A minibinder against a Vibrionales diguanylate cyclase

The target was a diguanylate cyclase from Vibrionales, a type of enzyme that makes the bacterial messenger cyclic di-GMP.

Target sequence, possibly a single domain of the protein: MKDQSKQDELTGLYNRKKFDAIKLKEFELIYFDLDGLKKVNDRKGHKVGDLMIVRFSQALSQTVVEDEMVFRVGGDEFVATAQLGRGGDFVSQVSNLLHGENISFSYGIEVTNQDNFQQALEESDKAMYAMKQARSSVAADV

Starting sequence of the 65-residue binder: DRLRREFRRLTNRGRAIMRYLYRRYVEEGDEEPDEEEIELIRRILTDLFNSFLRFFRRLFRRLLQ

The two are predicted to dock like this:
Amino acid sequence: MKDQSKQDELTGLYNRKKFDAIKLKEFELIYFDLDGLKKVNDRKGHKVGDLMIVRFSQALSQTVVEDEMVFRVGGDEFVATAQLGRGGDFVSQVSNLLHGENISFSYGIEVTNQDNFQQALEESDKAMYAMKQARSSVAADV
Amino acid sequence: DRLRREFRRLTNRGRAIMRYLYRRYVEEGDEEPDEEEIELIRRILTDLFNSFLRFFRRLFRRLLQ
């Protein structure tokens, strides 16, 4: 319980406090945002929304290799610290694991280090926003 | 070591997930979950179980080599 101050209570992933304290030289920062979580919560209740969050967190955790880490930093916001060069493959694997599960997400990838990661967060957010616009125009809801 | 940290992370996630499911569906549950909830729960539990299996397969493979 008190030990969980570094972990998200719903998913068991590291939380924002742990993310703010990381010390890494160079890595690829991946920012994720679950698409449509508010709509699911409004239409089907928070139980289904919570299960979607848990399921997404599992896909992230399965994709991690070696010293990579994943964090839940907001209600529908997640971060991964991937090895250099793995950002695209990381995202592709998450998508593959969730194929057919009716869970979609937007993301941004930025190469950074612990000295510059605040700026990298801003760049990842910009890339994620552009992805959300593209995904909305391509992803046809049923 | 690395194995101990990996196992701890796996058990931390597993504990959080099981605690949520128990609270939501055993303590607070007064309705049967619908088909969508059941499918999500099934996928979540299957993934968790397989994650433990993968960990122990890797562990035993290393110890035998």

The site centred on a helical stretch of the target, where nonpolar Val48, Leu51 and Val54 lay among Lys44, Lys47, Asp50, Arg55 and Gln58. Target loops added the segment from Gln7 to Tyr14, which faced the binder's first helix, and Glu101, which faced its second. All structures and effects on binding described here were computational predictions, not experimental measurements. Each design was made from, and compared with, the best so far, called the baseline.

Design 1. Substitutions A16N and Y25E, both in the first helix, made the modelled interaction much weaker. Binder residue 16 only grazed the target loop around Glu9, before and after, while Glu25 gave up the tyrosine's packing against target Lys47. The binder's Tyr20 and Arg24 also lost their polar bonds to target Asp50, so the disturbance reached beyond the substituted positions.

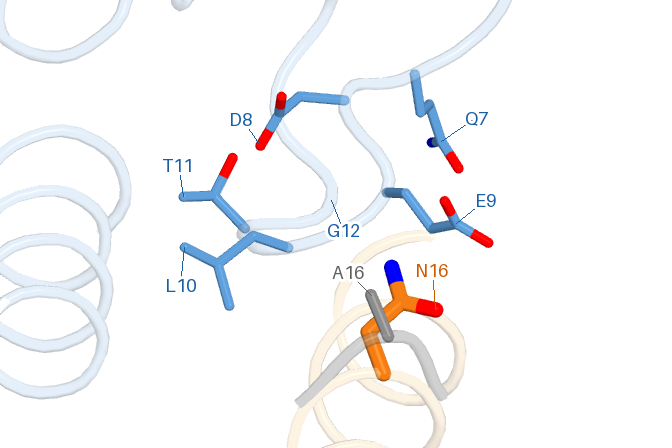
A16N beside target residues Gln7 to Gly12, with the old side chain in gray, the new one in orange and the target's residues in blue. These views use one predicted model apiece and draw its polar contacts as dashes; the text counts only contacts that most of the models share.

Design 2. In the second helix, L40K and I44V had a large negative predicted effect. The binder's Leu40 and Ile44 had both rested on target Leu51, with Ile44 also reaching Val54, Arg55 and Gln58. The variant could not be placed reliably on the target. Adding a charge while trimming a nonpolar side chain probably left this hydrophobic patch poorly covered.

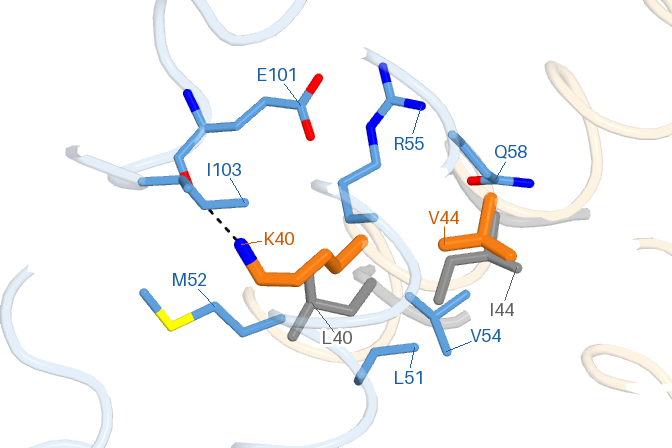
L40K and I44V with target Leu51, Val54, Arg55 and Gln58.

Design 3. With Y20K and R24Q, the modelled interaction was essentially unchanged. Binder Lys20 kept the tyrosine's packing against target Leu10 and Asp50, and replaced its hydrogen bond to Asp50 with a salt bridge. Binder Gln24 lost the arginine's bridge to Asp50 but hydrogen-bonded to the backbone of target Lys47. The charge pair had in effect moved one helical turn, which may explain the balance.

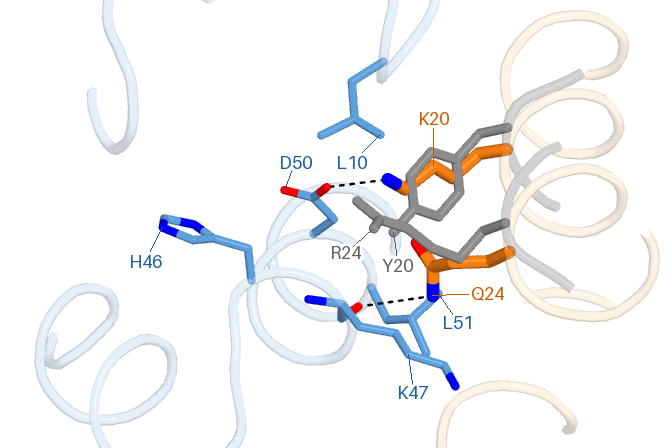
Y20K and R24Q near target Leu10, Lys47 and Asp50.

Design 4. E36D and E37D shortened two acidic side chains in the second helix, and the predicted effect was negative. Binder Asp36 retained the salt bridge to target Lys44 without the accompanying packing, and Asp37 scarcely reached target Val48, on which the glutamate had lain. Since charge was conserved, reach was the likely difference.

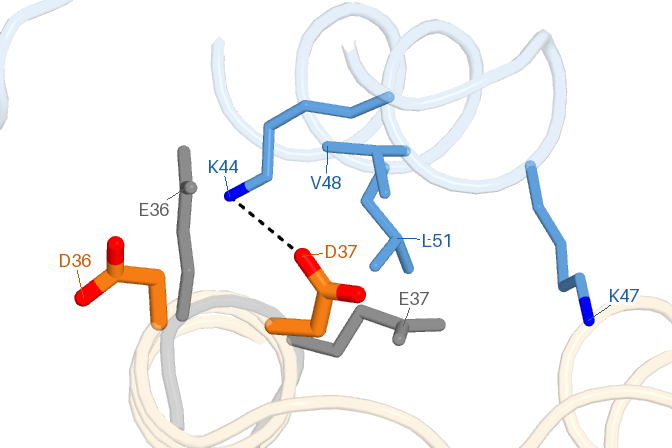
E36D and E37D opposite target Lys44, Lys47, Val48 and Leu51.

Design 5. R2H and R9Q replaced two arginines in the first helix, and the modelled interaction got stronger. Binder Arg9 had only brushed target Tyr14 and Glu66, whereas Gln9 formed a hydrogen bond to Tyr14, a good partner for an amide. Binder His2 made only marginal contact with target Glu66. The new bond was a plausible cause, although neither substitution was tested alone. Both passed into the baseline.

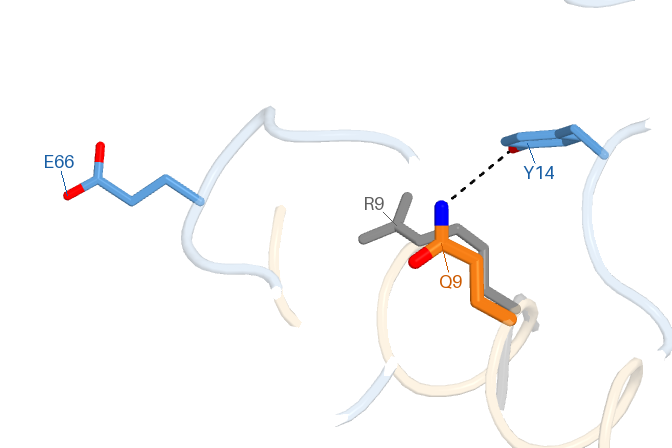
R9Q with target Tyr14 and Glu66.

Design 6. The predicted effect of R13H with I44S was negative. Binder residue 13 moved from target Gly12 and Ser61 to Ser57 and Gln58. Binder Ser44 kept the backbone hydrogen bond to Gln58 but none of the isoleucine's packing, as might be expected of a small polar residue. The binder also shifted, losing its bond to target Tyr14.

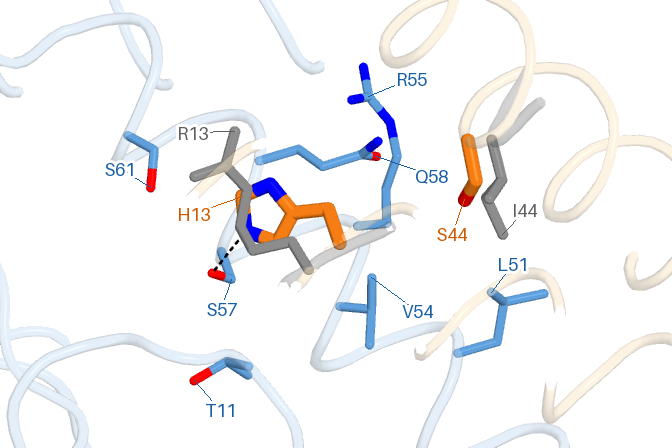
R13H and I44S near target Val54, Ser57, Gln58 and Ser61, with the old binder superimposed on the new pose.

Design 7. After E36M and E37Y, the modelled interaction was weaker. Both new side chains found surfaces to lie against, the methionine on target Lys44 and Val48 and the tyrosine on target Lys47, Val48 and Leu51. The salt bridge from binder Glu36 to Lys44 was gone, however. Beside these lysines, extra packing apparently could not make up for negative charge.

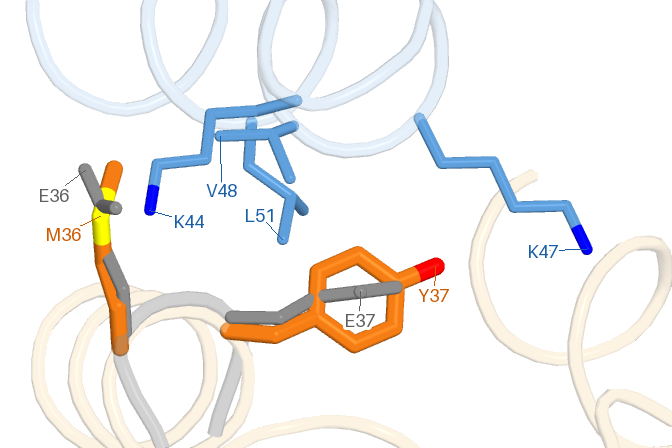
E36M and E37Y beside target Lys44, Lys47, Val48 and Leu51.

Design 8. Combining R5E with Y25W had a negative predicted effect. Binder residue 5 exchanged a hydrogen bond to the backbone of target Glu66 for one to target Tyr14. Binder Trp25, despite its larger ring, had no lasting contact where the tyrosine had met target Lys47. That loss echoed design 1, though a second substitution was present each time.

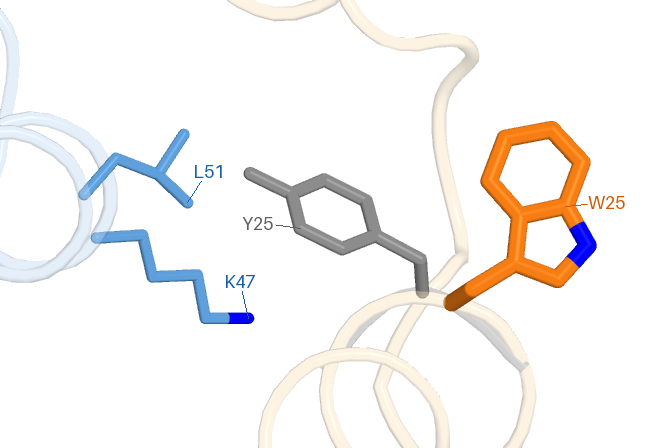
Y25W with target Lys47 and Leu51.

Design 9. N12D and R24L left the modelled interaction much weaker. Binder Asp12 stayed against target Gln7 and added a hydrogen bond to it. Binder Leu24 still lay on target Lys47 but could not form the arginine's salt bridge to Asp50. These contacts did not readily explain so large a change; an unwelcome charge at position 12 or lost polarity at 24 may have contributed.

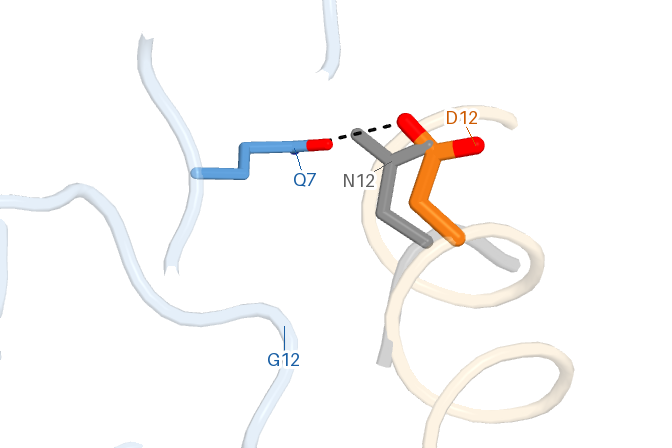
N12D next to target Gln7 and Gly12.

Design 10. For R13L and I17H, the predicted effect was neutral. Binder Leu13 remained on target Gly12 but lost the arginine's contact with Ser61. Binder His17 preserved the packing on target Val54 and Gln58, and its ring added hydrogen bonds to Ser57 and the Thr11 backbone. The bond to target Tyr14 also disappeared, and gains and losses seemed to cancel.

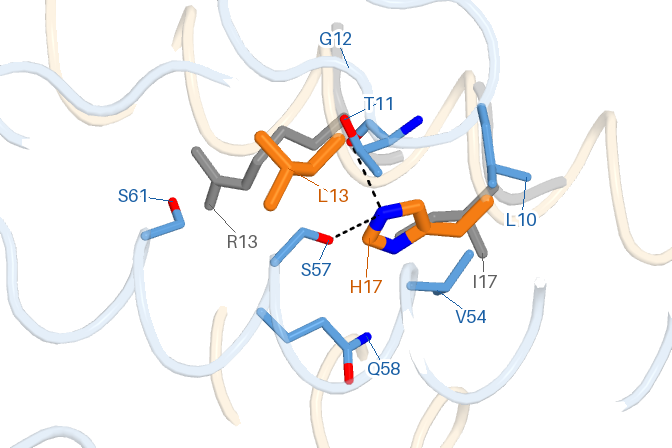
R13L and I17H among target Thr11, Gly12, Val54, Ser57, Gln58 and Ser61.

Design 11. N12Q and L40F left the modelled interaction about as strong as before. Binder Gln12 hydrogen-bonded to target Gln7 and reached Lys2. Binder Phe40 covered target Leu51 and Arg55, as the leucine had, and extended to Met52 and Ile103. There appeared to be room for a larger nonpolar group, although the wider contact brought no net predicted gain.

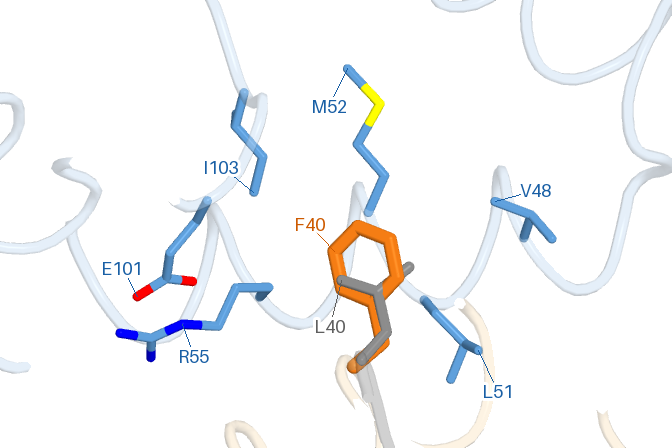
L40F with target Leu51, Met52, Arg55 and Ile103.

Design 12. The pair N12V and F60L had no appreciable predicted effect. Binder Val12 lay against target Gln7 as the asparagine had, suggesting that this contact did not require an amide. Binder residue 60 had no persistent contact with the target in either form.

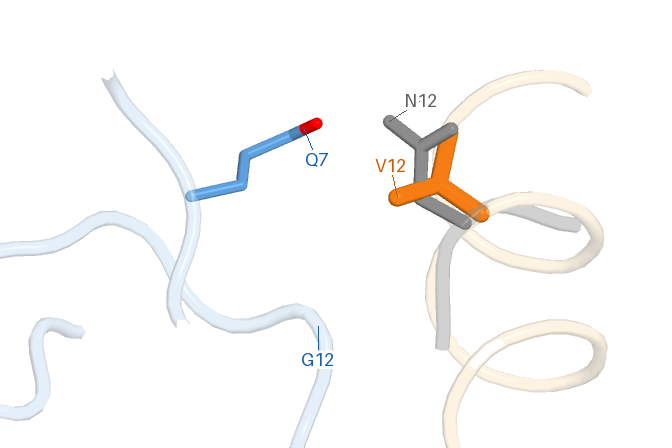
N12V beside target Gln7 and Gly12.

Design 13. With E37V and R43G, the modelled interaction got weaker. Binder Val37 only skimmed target Val48 and Leu51, against which the longer glutamate had packed. Binder Gly43, lacking a side chain, forfeited the arginine's packing and salt bridge with target Glu101. Either loss could have mattered, as could glycine's tendency to destabilise a helix.

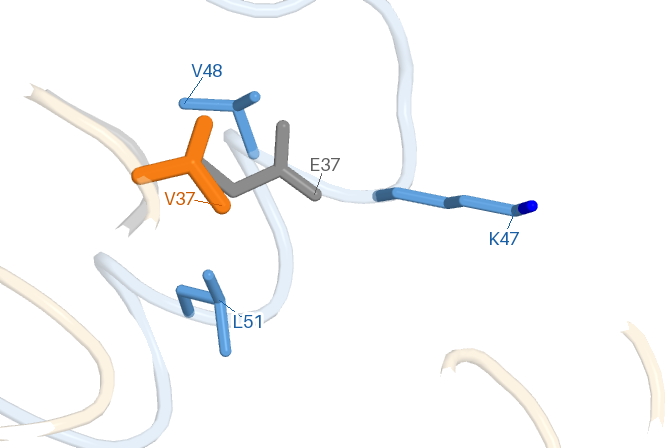
E37V opposite target Lys47, Val48 and Leu51.

Design 14. A16E and R19K produced a negative predicted effect. Binder Glu16 pressed against target Glu9 and Gly12, which the alanine had hardly met, while binder residue 19 made no stable contact before or after. Repulsion between the glutamates, or crowding of the loop, was a possible cause. Crowding would also fit the result with asparagine in design 1.

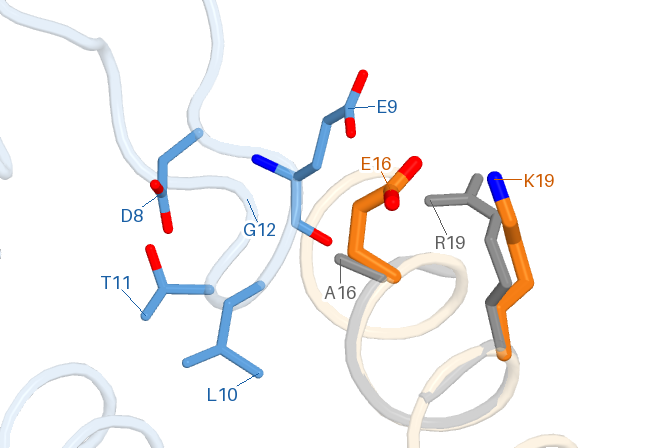
A16E and R19K along the target loop from Asp8 to Gly12.

Design 15. On introducing L40D and I44Q, the modelled interaction became much weaker. No dependable bound arrangement emerged, so the new contacts were unknown. The original side chains had covered the target surface around Leu51 and Val54, where burying an acid and an amide would probably cost hydration with little in return.

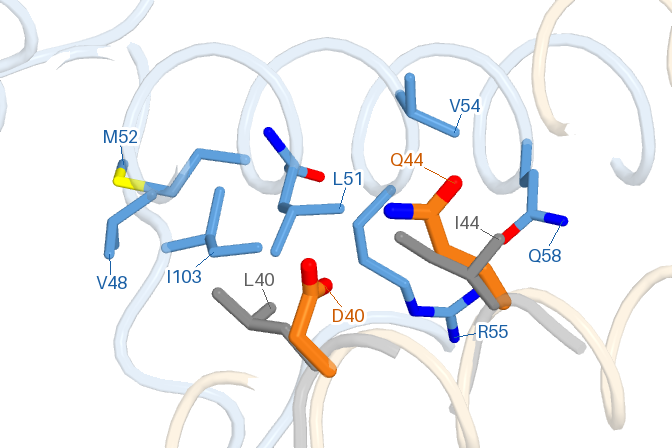
L40D and I44Q near target Leu51, Val54, Arg55 and Gln58, with the variant superimposed on the earlier design's pose.

Design 16. The predicted effect of I44E with D47L was strongly negative, and the binder's position on the target became uncertain. Binder Ile44 had sat on target Leu51 and Val54, while binder Asp47 had paired with target Arg55. The substitutions reversed this pattern, presumably offering a charge to the nonpolar surface and a hydrocarbon to the charged group.

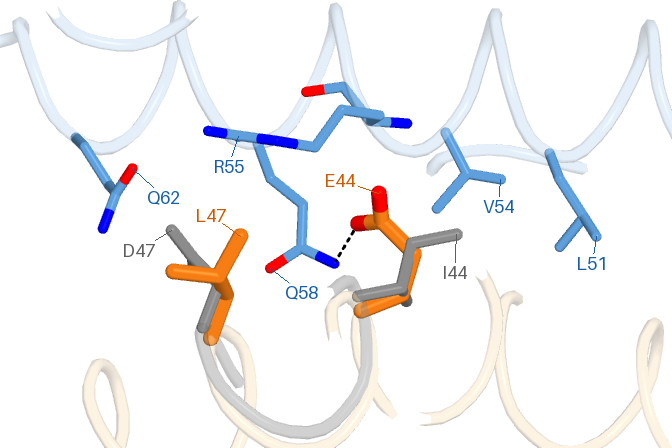
I44E and D47L with target Leu51, Val54, Arg55, Gln58 and Gln62.

Design 17. L40M and I44Y made the modelled interaction far weaker. Binder Met40 kept the leucine's contacts and added target Ile103, but Tyr44 lost the isoleucine's contact with target Leu51. The binder settled differently, giving up its packing on target Gln7 and its bond to Tyr14. Since position 40 had accepted phenylalanine, the bulky ring at 44 was the likelier cause.

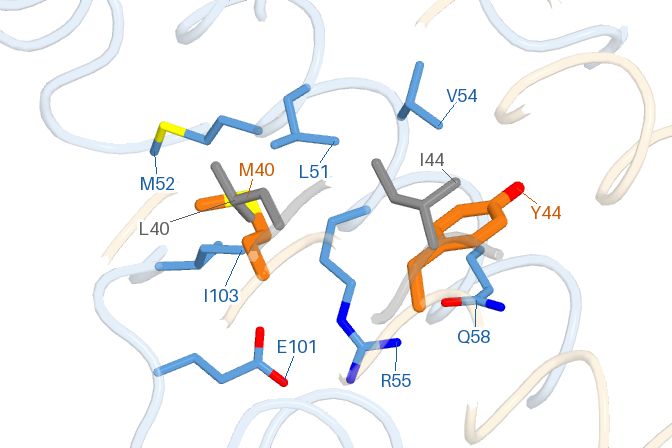
L40M and I44Y among target Leu51, Val54, Arg55, Gln58 and Ile103.

Design 18. H2R and N12S were neutral in their predicted effect. The restored binder Arg2 formed a salt bridge with target Glu66, and binder Ser12 replaced packing on target Gln7 with hydrogen bonds to that residue and the Gly12 backbone. Undoing R2H without evident cost pointed to R9Q as the useful part of design 5, although the serine could have masked a loss.

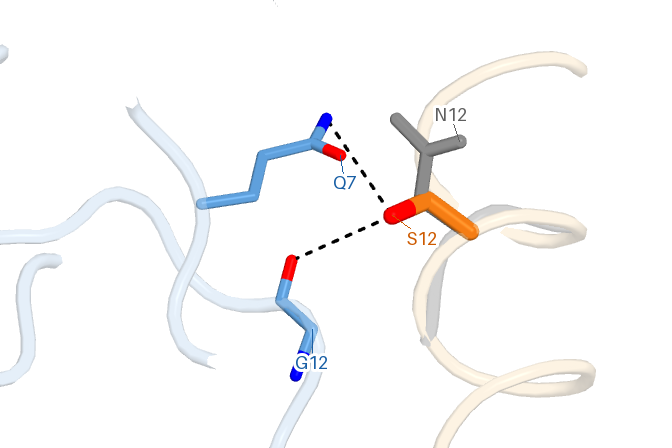
N12S with target Gln7 and Gly12.

Design 19. R24E and D34T had a positive predicted effect, and both entered the baseline. Binder Glu24 lost the salt bridge to target Asp50 but stayed against Lys47 and gained a backbone hydrogen bond with it. In the binder's loop, Thr34 lacked the aspartate's faint contact with target Lys44. Elsewhere, binder Arg19 bonded to the backbone of target Glu9, and binder Glu36 and Glu37 gained packing on target Val48 and Lys47, respectively, while binder Ile17 left Gln58. An acid may have suited the neighbourhood of Lys47, but the two substitutions were not tested separately.

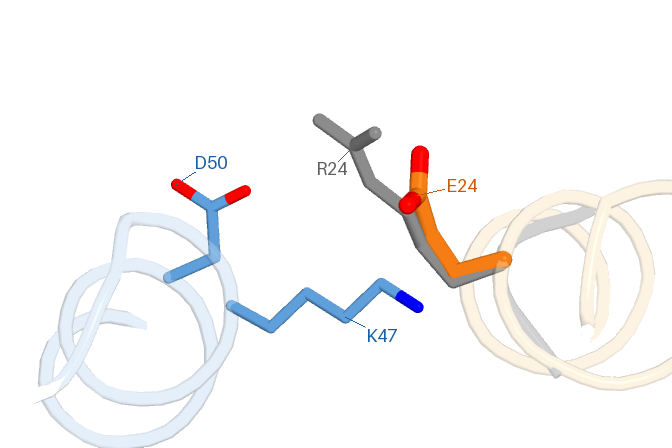
R24E beside target Lys47 and Asp50.

The best design overall was design 19, which carried R2H, R9Q, R24E and D34T. Its modelled interaction was stronger than that of the starting binder, and its interface was predicted with confidence.

Final sequence: DHLRREFRQLTNRGRAIMRYLYREYVEEGDEEPTEEEIELIRRILTDLFNSFLRFFRRLFRRLLQ

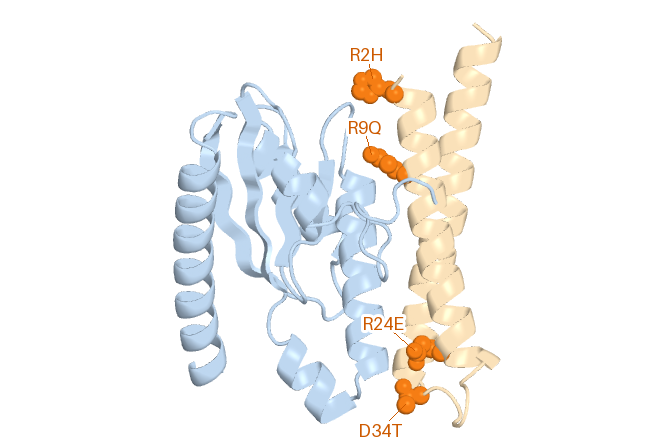
The whole final complex, with the target in pale blue, the binder in pale orange and the side chains changed by R2H, R9Q, R24E and D34T as orange spheres.

Taken together, the predictions favoured a nonpolar centre in the binder's second helix, with Leu40, Ile41 and Ile44 gathered on target Leu51. Every design that replaced Ile44 fared worse, always alongside another substitution. Position 40 accepted phenylalanine, whereas designs with a charge there had no reliable pose. Around this centre, the favoured binder residues complemented the target's charges: long acidic side chains at 36 and 37 near Lys44 and Lys47, arginine at 43 for Glu101, and aspartate at 47 for Arg55.

In the binder's first helix, the predictions favoured glutamine at 9 for target Tyr14, a small residue at 16, and glutamate at 24 with tyrosine at 25 against target Lys47. Position 12 tolerated several uncharged side chains, and positions 13, 17 and 20 could vary when new polar bonds replaced old ones. The changes to avoid, as far as paired substitutions could show, were charge or polarity in the nonpolar centre, a smaller or bulkier residue at 44, shortening or removing the second helix's charged contacts, and possibly acids at 12 or 16, facing the target's loop.